# Editing a minibinder against THEM4

The target is the acyl-coenzyme A thioesterase THEM4.

Target sequence: MVAVRPTLRRKTVSDAETVVFDRPGNVCFGCSPTNDRGLQLQFVPVEAGVIESRYVVPGHFAGAPGIVHGGIQAALLDEIMGATISLTVGRKDFEREPIVTVDLSVHYLRPVKTGVPLTIRGRIVDRDKEFFFLEAEICGEDGRSCTKAEGRWKMVSHRRR

Starting binder sequence: GEDTLTLEIDDKGGGYVYFEIKKGPSVILNTNDKEILKKIAKRFIELMKKGKKPLKDKEFKKLLRKLFEEELKKVDPNSKNYKRLKRKMKKFLN

Predicted structure:
């Protein structure tokens, strides 16, 4: 069996290959472009199975002064993982085959500063049927990894009846 | 049913294979090498036409090993994912 549906990998509305999840009803804290209280992340496929987002965390998401709150770092990492699955395996219908986080482990190595350009990078490492295994990181301006995560995700089948 | 191979190639010459053993484990392997994707797909199709098992075929396993080794280089060697993937590689390739 060979399945090909690369619509999400095709050029979106931008020739720079930036992906914005601008779908009707998208209220996601991480990716919705119309959620004025969210992160409004945008994504760039950079190689097979690897998605990046470049983002400047505003100061009101600080934990310690000038340092991104650990929970916000977790949200960034969680969101890049979901986007990496969606853009790698070409999901057709987020409502019919939603993906959900099962496990997220975060390792805080270096401070992540607010107000500076960050690179959030996600990599799909493996898939075993409905389970997807992800790694992600937040890199500072110097390209060094500041925070790393591993995640296990599940594609949820449509309920019977 | 039978073993299945799902292939996707993107516009930039990379992509993935998703290989599923009948009633067994599966694996996704990403690469930027379009030629290895074409080769493994071609070999898979040849084997299915002959009713042969991919994991009994020397050439198919050689290509699959290359994909596994490429993936392992990209995974943090201290992670649970690295250990999982190494165990999976042994399971698929003996």
């Amino acid at each position: 069996m060979v399945a090909v549906r690369p619509t999400l990998r095709r050029k979106t509305v931008s020739d720079a290959e930036t992906v914005v999840f601008d779908r009707p009803g998208n209220v996601c804290f991480g990716c919705s472009p119309t959620n004025d209280r969210g992160l409004q992340l945008q994504f760039v496929p950079v190689e097979a199975g690897v998605i990046e987002s470049r983002y400047v965390v505003p100061g009101h998401f600080a934990g310690a002064p000038g340092i991104v709150h650990g929970g916000i770092q977790a949200a960034l990492l969680d969101e890049i993982m979901g986007a990496t699955i969606s853009l790698t395996v070409g999901r057709k219908d987020f409502e019919r085959e939603p993906i959900v986080t099962v496990d997220l482990s975060v390792h805080y190595l270096r401070p992540v500063k607010t107000g500076v350009p960050l690179t959030i990078r996600g990599r799909i490492v493996d898939r075993d049927k409905e389970f997807f295994f992800l790694e992600a990181e937040i890199c500072g301006e110097d390209g060094r990894s500041c925070t790393k995560a591993e995640g296990r995700w599940k594609m949820v089948s449509h309920r019977r009846r | 049913g039978e073993d299945t191979l799902t292939l996707e190639i993107d516009d930039k010459g990379g992509g993935y294979v998703y290989f599923e053993i009948k009633k067994g484990p599966s694996v996704i392997l990403n690469t930027n090498d379009k030629e290895i994707l074409k080769k493994i797909a071609k070999r898979f199709i040849e084997l299915m036409k002959k009713g042969k098992k991919p994991l009994k075929d020397k050439e198919f396993k050689k290509l699959l090993r290359k994909l596994f080794e490429e993936e392992l280089k990209k995974v943090d060697p201290n992670s649970k994912n690295y250990k999982r993937l190494k165990r999976k590689m042994k399971k698929f390739l003996n």

Every structure and outcome here comes from a prediction model, and none has been measured in the lab.

## Trial 1: E20->I

The starting design is our template, the running best against which an edit is compared. On its second strand, E20 forms a salt bridge with target K129. What happens with isoleucine there?

Prediction: The modelled interaction gets weaker. I20 finds no steady partner, and the binder also loses the hydrogen bond from S79 to target E135 and the salt bridge from K88 to target D128. A hydrocarbon cannot pair with lysine's charge, which probably contributes to the loss.

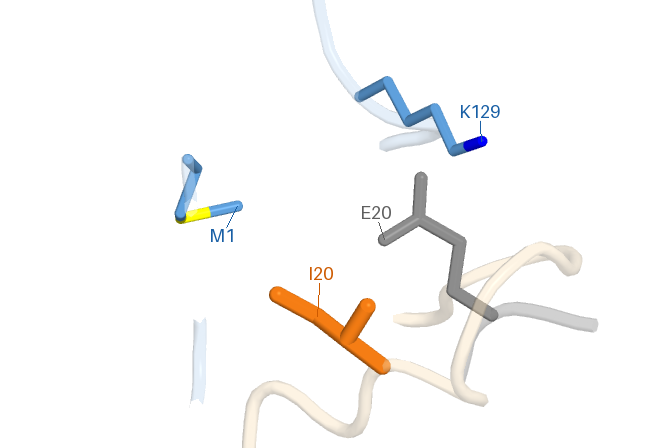
E20->I near target M1 and K129, with the old side chain in gray, the new one in orange and target residues in blue. Throughout, dashed lines are the polar contacts of just the one model drawn; the text counts only contacts that most of the models share.

## Trial 2: K74->Y

Binder K74, in the second helix, rests against target R123, placing like charges close together. How does a neutral tyrosine compare?

Prediction: The variant is a poorer predicted binder. Y74 still packs against R123, while binder N32 loses its hydrogen bond to the backbone of target A48. Removing the apparent repulsion is not enough, and the local contacts do not explain the loss.

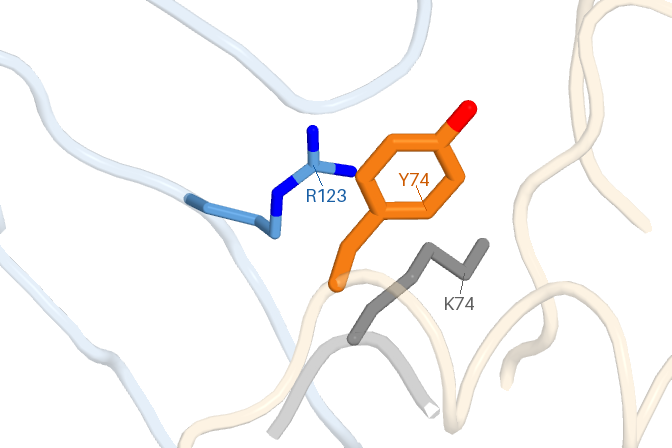
K74->Y beside target R123.

## Trial 3: E20->P

What if binder E20, the strand residue paired with target K129, becomes proline?

Prediction: This is a large predicted loss, and the binder cannot be placed reliably on the target. Like isoleucine, proline gives up the charge. It also lacks a backbone NH and restricts the chain's shape, so it may distort the strand as well.

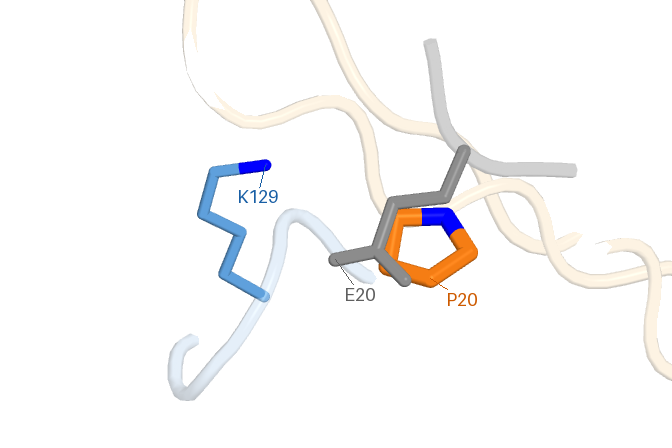
E20->P near target K129, with the variant laid onto the template's pose.

## Trial 4: Y18->F

On the binder's second strand, Y18 lies against target R127 and hydrogen-bonds to the backbone of target K129. Phenylalanine keeps the ring and drops the hydroxyl. Does that matter?

Prediction: The edit is predicted to weaken binding. F18 still touches R127, but the hydrogen bond is gone and the binder shifts. Binder D11 and M48 pick up target T12 and V4, while binder K12 loses its salt bridge to target E17 and binder N32 its bond to target A48. The hydroxyl probably helps hold the binder in position.

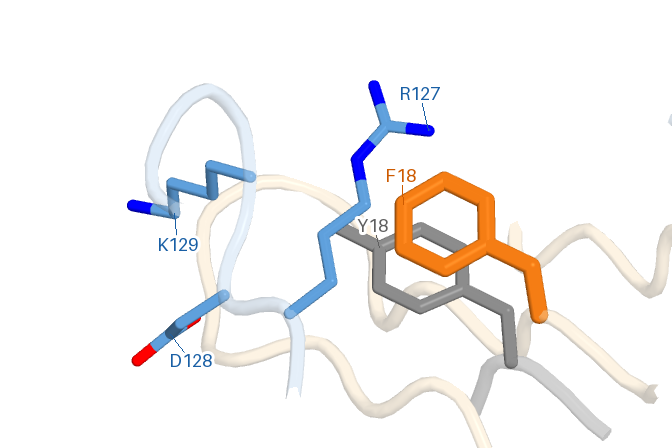
Y18->F beside target R127, D128 and K129.

## Trial 5: G15->A

Binder G15, also on the second strand, only grazes target A48. What does adding a methyl group do?

Prediction: The modelled interaction gets much weaker, with no dependable binding arrangement. So faint a contact does not explain this. Glycine may allow a backbone shape or a tight fit that alanine cannot.

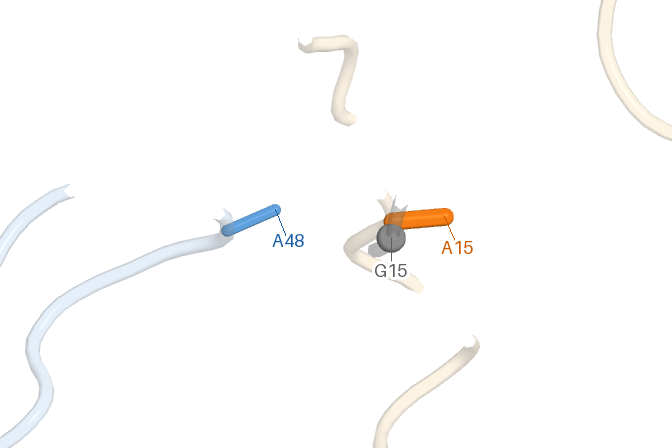
G15->A near target A48.

## Trial 6: R84->F

From the binder's third helix, R84 forms salt bridges with target D126 and D128 and leans on target F133. How does phenylalanine fare here?

Prediction: The variant is predicted to bind far worse, and its position on the target is uncertain. A ring could in principle pack with F133, but a nonpolar group is probably a poor neighbor for the aspartates.

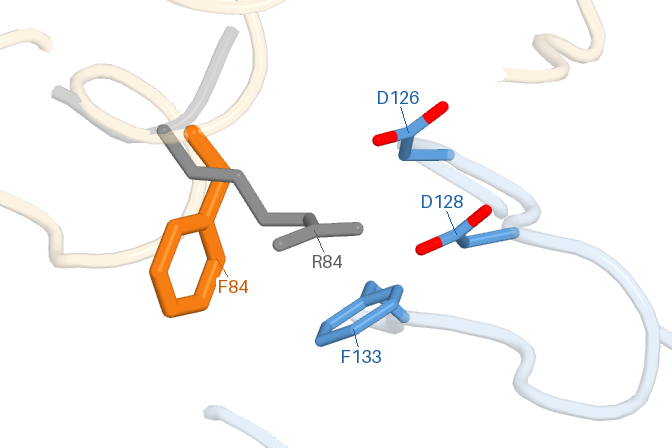
R84->F with target D126, D128 and F133.

## Trial 7: S79->K

S79, in the loop before the binder's third helix, hydrogen-bonds to target E135. What does a long, positive lysine do in its place?

Prediction: Predicted binding is about the same, so the template stays. K79 rests against target E150 without forming a salt bridge. Elsewhere, binder E8 meets target T7 and binder K12 loses its pairing with target E17. The serine's hydrogen bond appears dispensable.

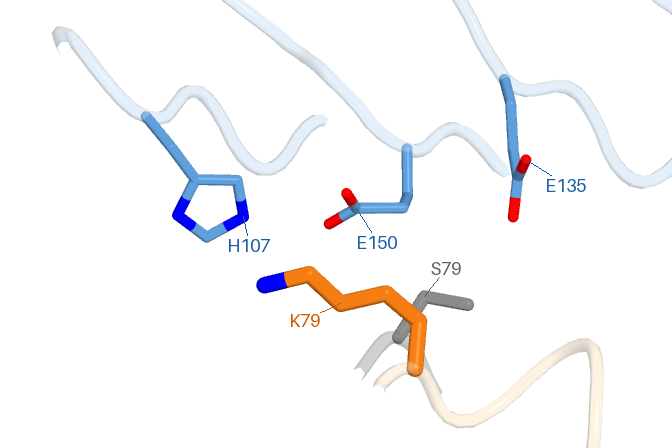
S79->K near target H107, E135 and E150.

## Trial 8: R84->I

Binder R84 pairs with target D126 and D128 and touches target F133. What about isoleucine, which is smaller than phenylalanine?

Prediction: Another large predicted loss follows, again without a trustworthy model of the complex. Since ring and branched chain fare alike, the likelier problem is putting a hydrophobic group at this acidic patch.

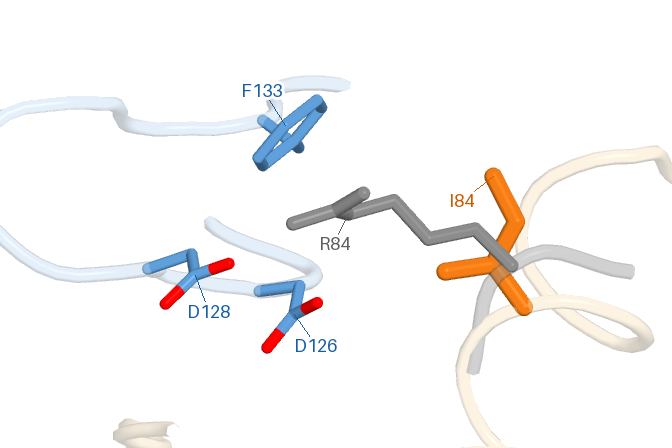
R84->I with target D126, D128 and F133.

## Trial 9: L85->W

Next along the binder's third helix, L85 sits against target D126. What comes of the much larger tryptophan?

Prediction: The variant is predicted to bind worse. W85 covers target V125 as well as D126, and binder S79 reaches target E150, but binder N30 loses its hydrogen bond to the backbone of target I124. The bulky ring may nudge the binder's third strand out of place.

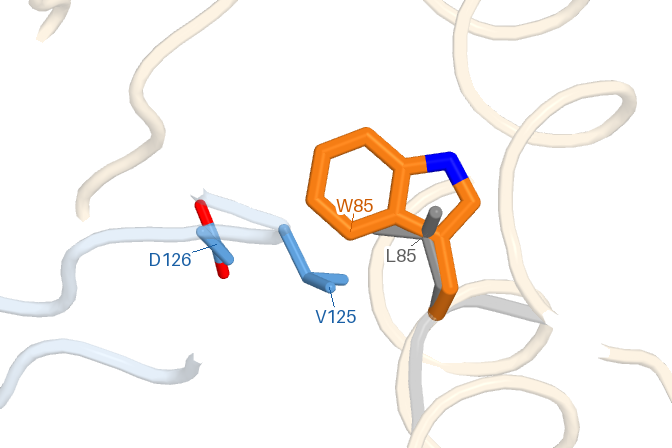
L85->W against target V125 and D126.

## Trial 10: S26->L

On the binder's third strand, S26 hydrogen-bonds to target D128, with its backbone taking part, and to the backbone of target K129. How does leucine affect this spot?

Prediction: The edit is predicted to weaken binding greatly, leaving no reliable placement. Leucine has no hydroxyl to offer, and its bulk may keep the backbones from approaching closely.

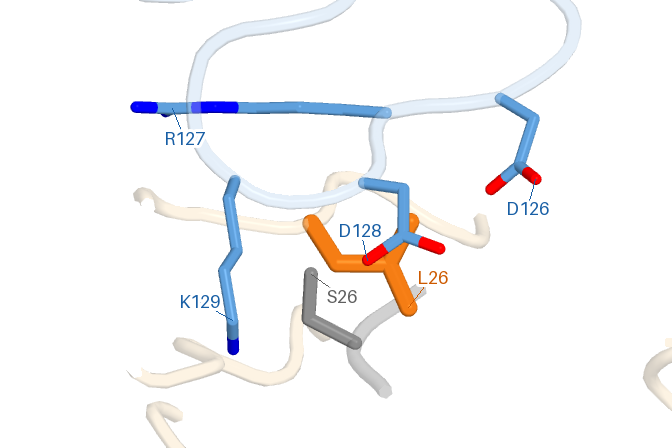
S26->L near target D126, R127, D128 and K129, with the variant laid onto the template's pose.

## Trial 11: L7->F

L7, on the binder's first strand, brushes V2, A3 and V4 at the target's N-terminus. What changes with an aromatic ring?

Prediction: There is little change in predicted binding, and the edit is not kept. F7 packs against target P6 and makes a backbone hydrogen bond with target T7, while binder D10 meets target K11. These additions may be offset by binder K12 and N32 losing their bonds to target E17 and A48.

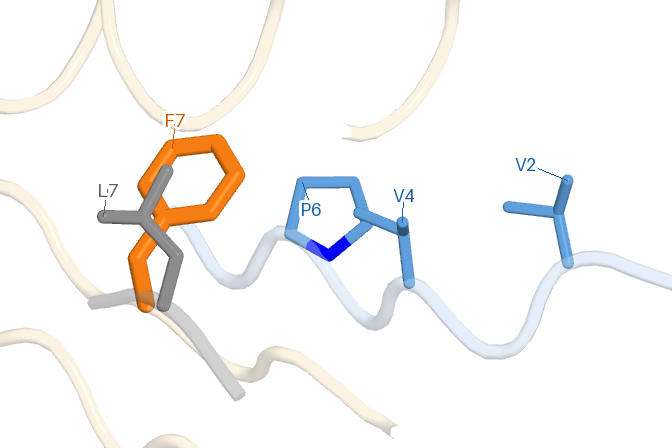
L7->F near target V2, V4 and P6.

## Trial 12: T4->A

Binder T4, on the same strand, makes only glancing contact with target M1. Does trimming it to alanine make a difference?

Prediction: The modelled interaction holds roughly steady, and the template stands. The alanine has no lasting target contact, and binder S79 loses its bond to target E135. Threonine seems to add little to this interface.

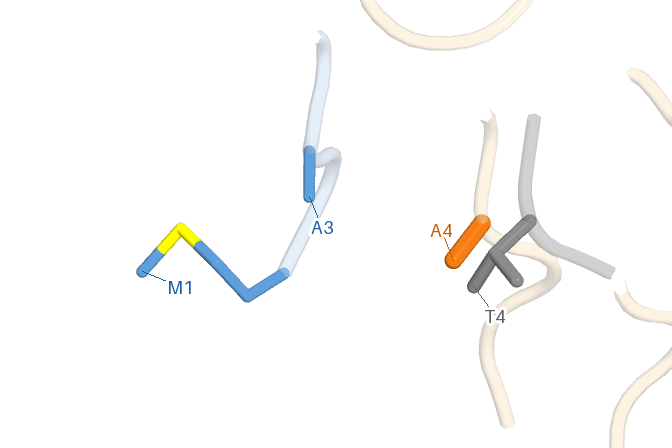
T4->A near target M1 and A3.

## Trial 13: N81->A

In the binder's third helix, N81 nestles against target V125 and E135. What happens when it shrinks to alanine?

Prediction: This is a predicted loss. A81 keeps V125 but no longer reaches E135, and other contacts rearrange. Binder S26 loses its backbone bond to target D128, and binder V75 leaves target V125. Binder K88 trades its D128 salt bridge for a bond to the target's R127 backbone, while binder M48 and R84 gain packing on target V2 and D126. Asparagine may help seat the helix and the nearby strand.

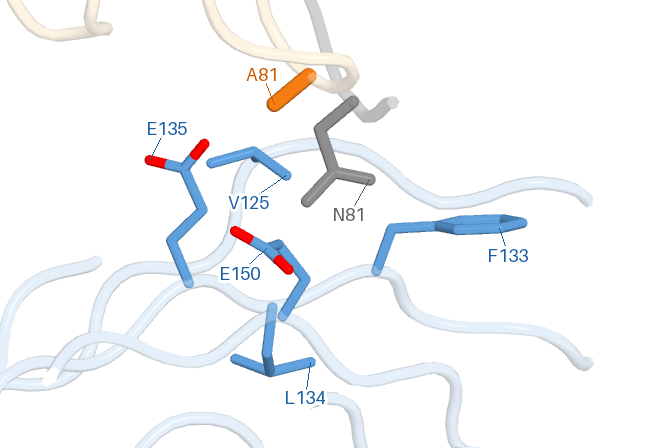
N81->A among target V125, F133, L134, E135 and E150.

## Trial 14: L7->V

Binder L7 lightly touches target V2, A3 and V4. How does the shorter, branched valine compare?

Prediction: The variant is a better predicted binder, and it becomes the template. The contacts do not explain the gain: V7 only skims target R5, and binder V75 and S79 lose their contacts with target V125 and E135. Valine favors strands more than leucine or phenylalanine does, so it may steady the binder's own structure.

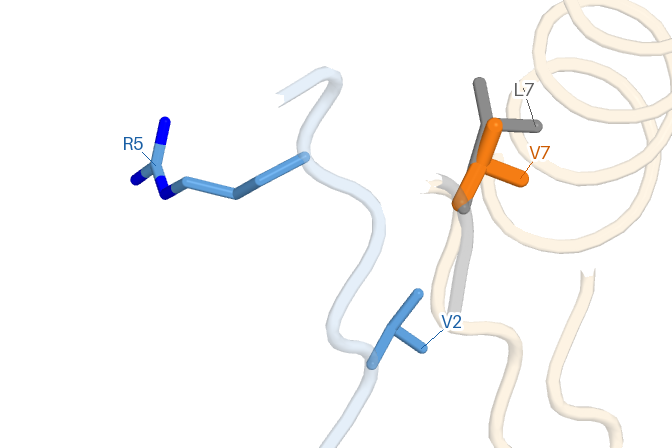
L7->V near target V2 and R5.

## Trial 15: R84->E

In the template carrying V7, binder R84 packs against target F133, with no steady salt bridges. What does reversing its charge do?

Prediction: The modelled interaction gets weaker. E84 leaves F133 and only grazes target D126, while binder V75 replaces binder L85 against target V125. An acid probably suits this acidic patch poorly. The loss is milder than with phenylalanine or isoleucine, so charge alone is unlikely to explain all three. Staying polar may help, though the template also differs.

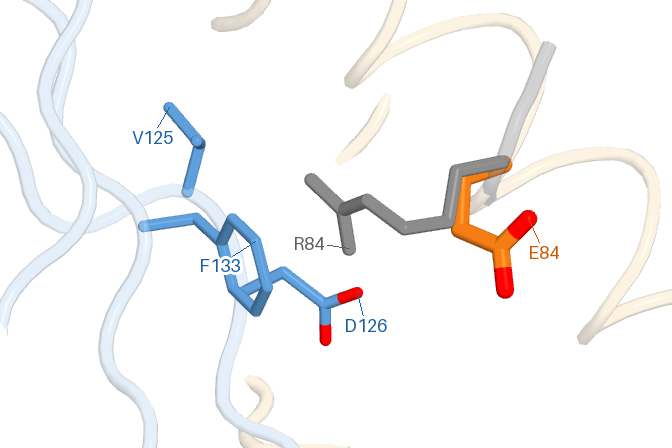
R84->E near target V125, D126 and F133.

## Trial 16: I28->M

Binder I28, on the third strand, lies against target D126 and R127 in this template. What does a longer, unbranched methionine do?

Prediction: The edit is predicted to strengthen binding, and it joins V7 in the template. M28 keeps those contacts, reaches target V89 and I124, and makes backbone hydrogen bonds with target D126 and R127. Its flexible chain probably finds the hydrophobic surface while letting the strands pair closely.

Binder V75 and S79 also touch target V125 and E135, respectively. Against that, binder D76 approaches the like-charged target E150, binder N81 loses a hydrogen bond to target E135, and binder K88 stops packing on target D126.

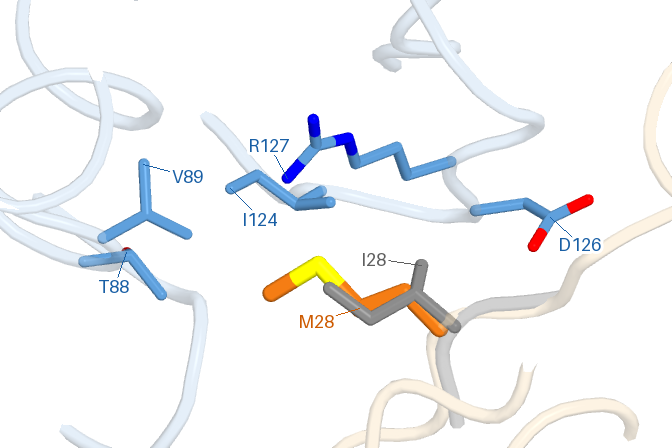
I28->M with target T88, V89, I124, D126 and R127.

## Trial 17: K12->P

Binder K12 sits in a loop and now forms a salt bridge with target D15. What is the effect of proline here?

Prediction: Predicted binding hardly moves, and the edit is not carried forward. P12 only brushes D15. Binder R84 gains a salt bridge with target D128 while losing its packing on target D126, and binder D76 moves away from target E150. The loop's salt bridge seems either minor or easily compensated.

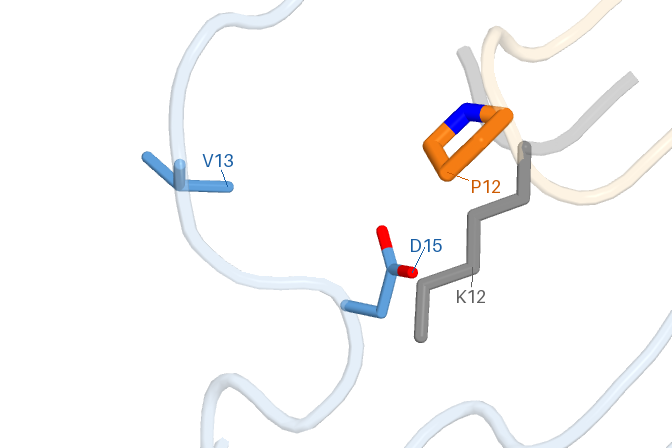
K12->P near target V13 and D15.

## The best design

The best design carries L7->V + I28->M. It is predicted to bind far better than the starting design, and its interface is modelled with confidence.

Final binder sequence: GEDTLTVEIDDKGGGYVYFEIKKGPSVMLNTNDKEILKKIAKRFIELMKKGKKPLKDKEFKKLLRKLFEEELKKVDPNSKNYKRLKRKMKKFLN

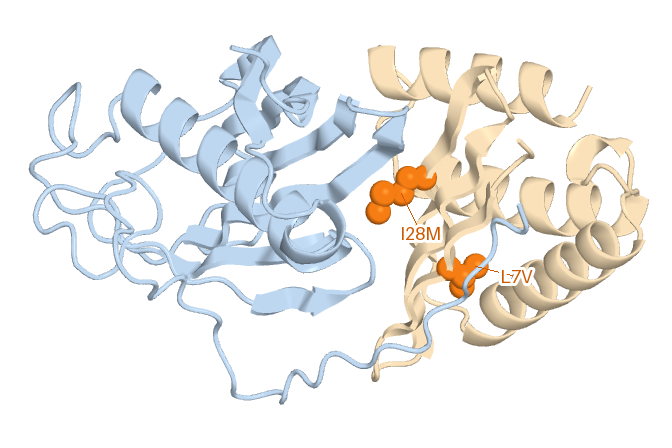
The whole final complex, with the target in pale blue, the binder in pale orange and the changed side chains as orange spheres.

## What the predictions favor against THEM4

The interface centers on the target's stretch from I124 to K129, which the binder's third strand follows through S26, M28 and N30. The predictions favor small, polar serine at binder position 26 and flexible, hydrophobic methionine at 28, reaching target V89 and I124. On the binder's second strand, they favor glycine at 15 and tyrosine, with its hydroxyl, at 18. Glutamate is preferred at 20, although its salt bridge is absent from the final model.

The binder's third helix faces target V125, D126, D128 and F133. Here arginine at 84 beats every replacement tried, asparagine beats alanine at 81, and leucine beats tryptophan at 85. Elsewhere on the binder, valine is preferred at 7 and lysine at 74, while positions 4, 12 and 79 tolerate the edits tried.

The edits to avoid most, by these predictions, are hydrophobic replacements at binder positions 26 and 84, proline at 20, and even an added methyl at 15. Extra bulk or the removal of a like-charge pair does not by itself bring a predicted gain.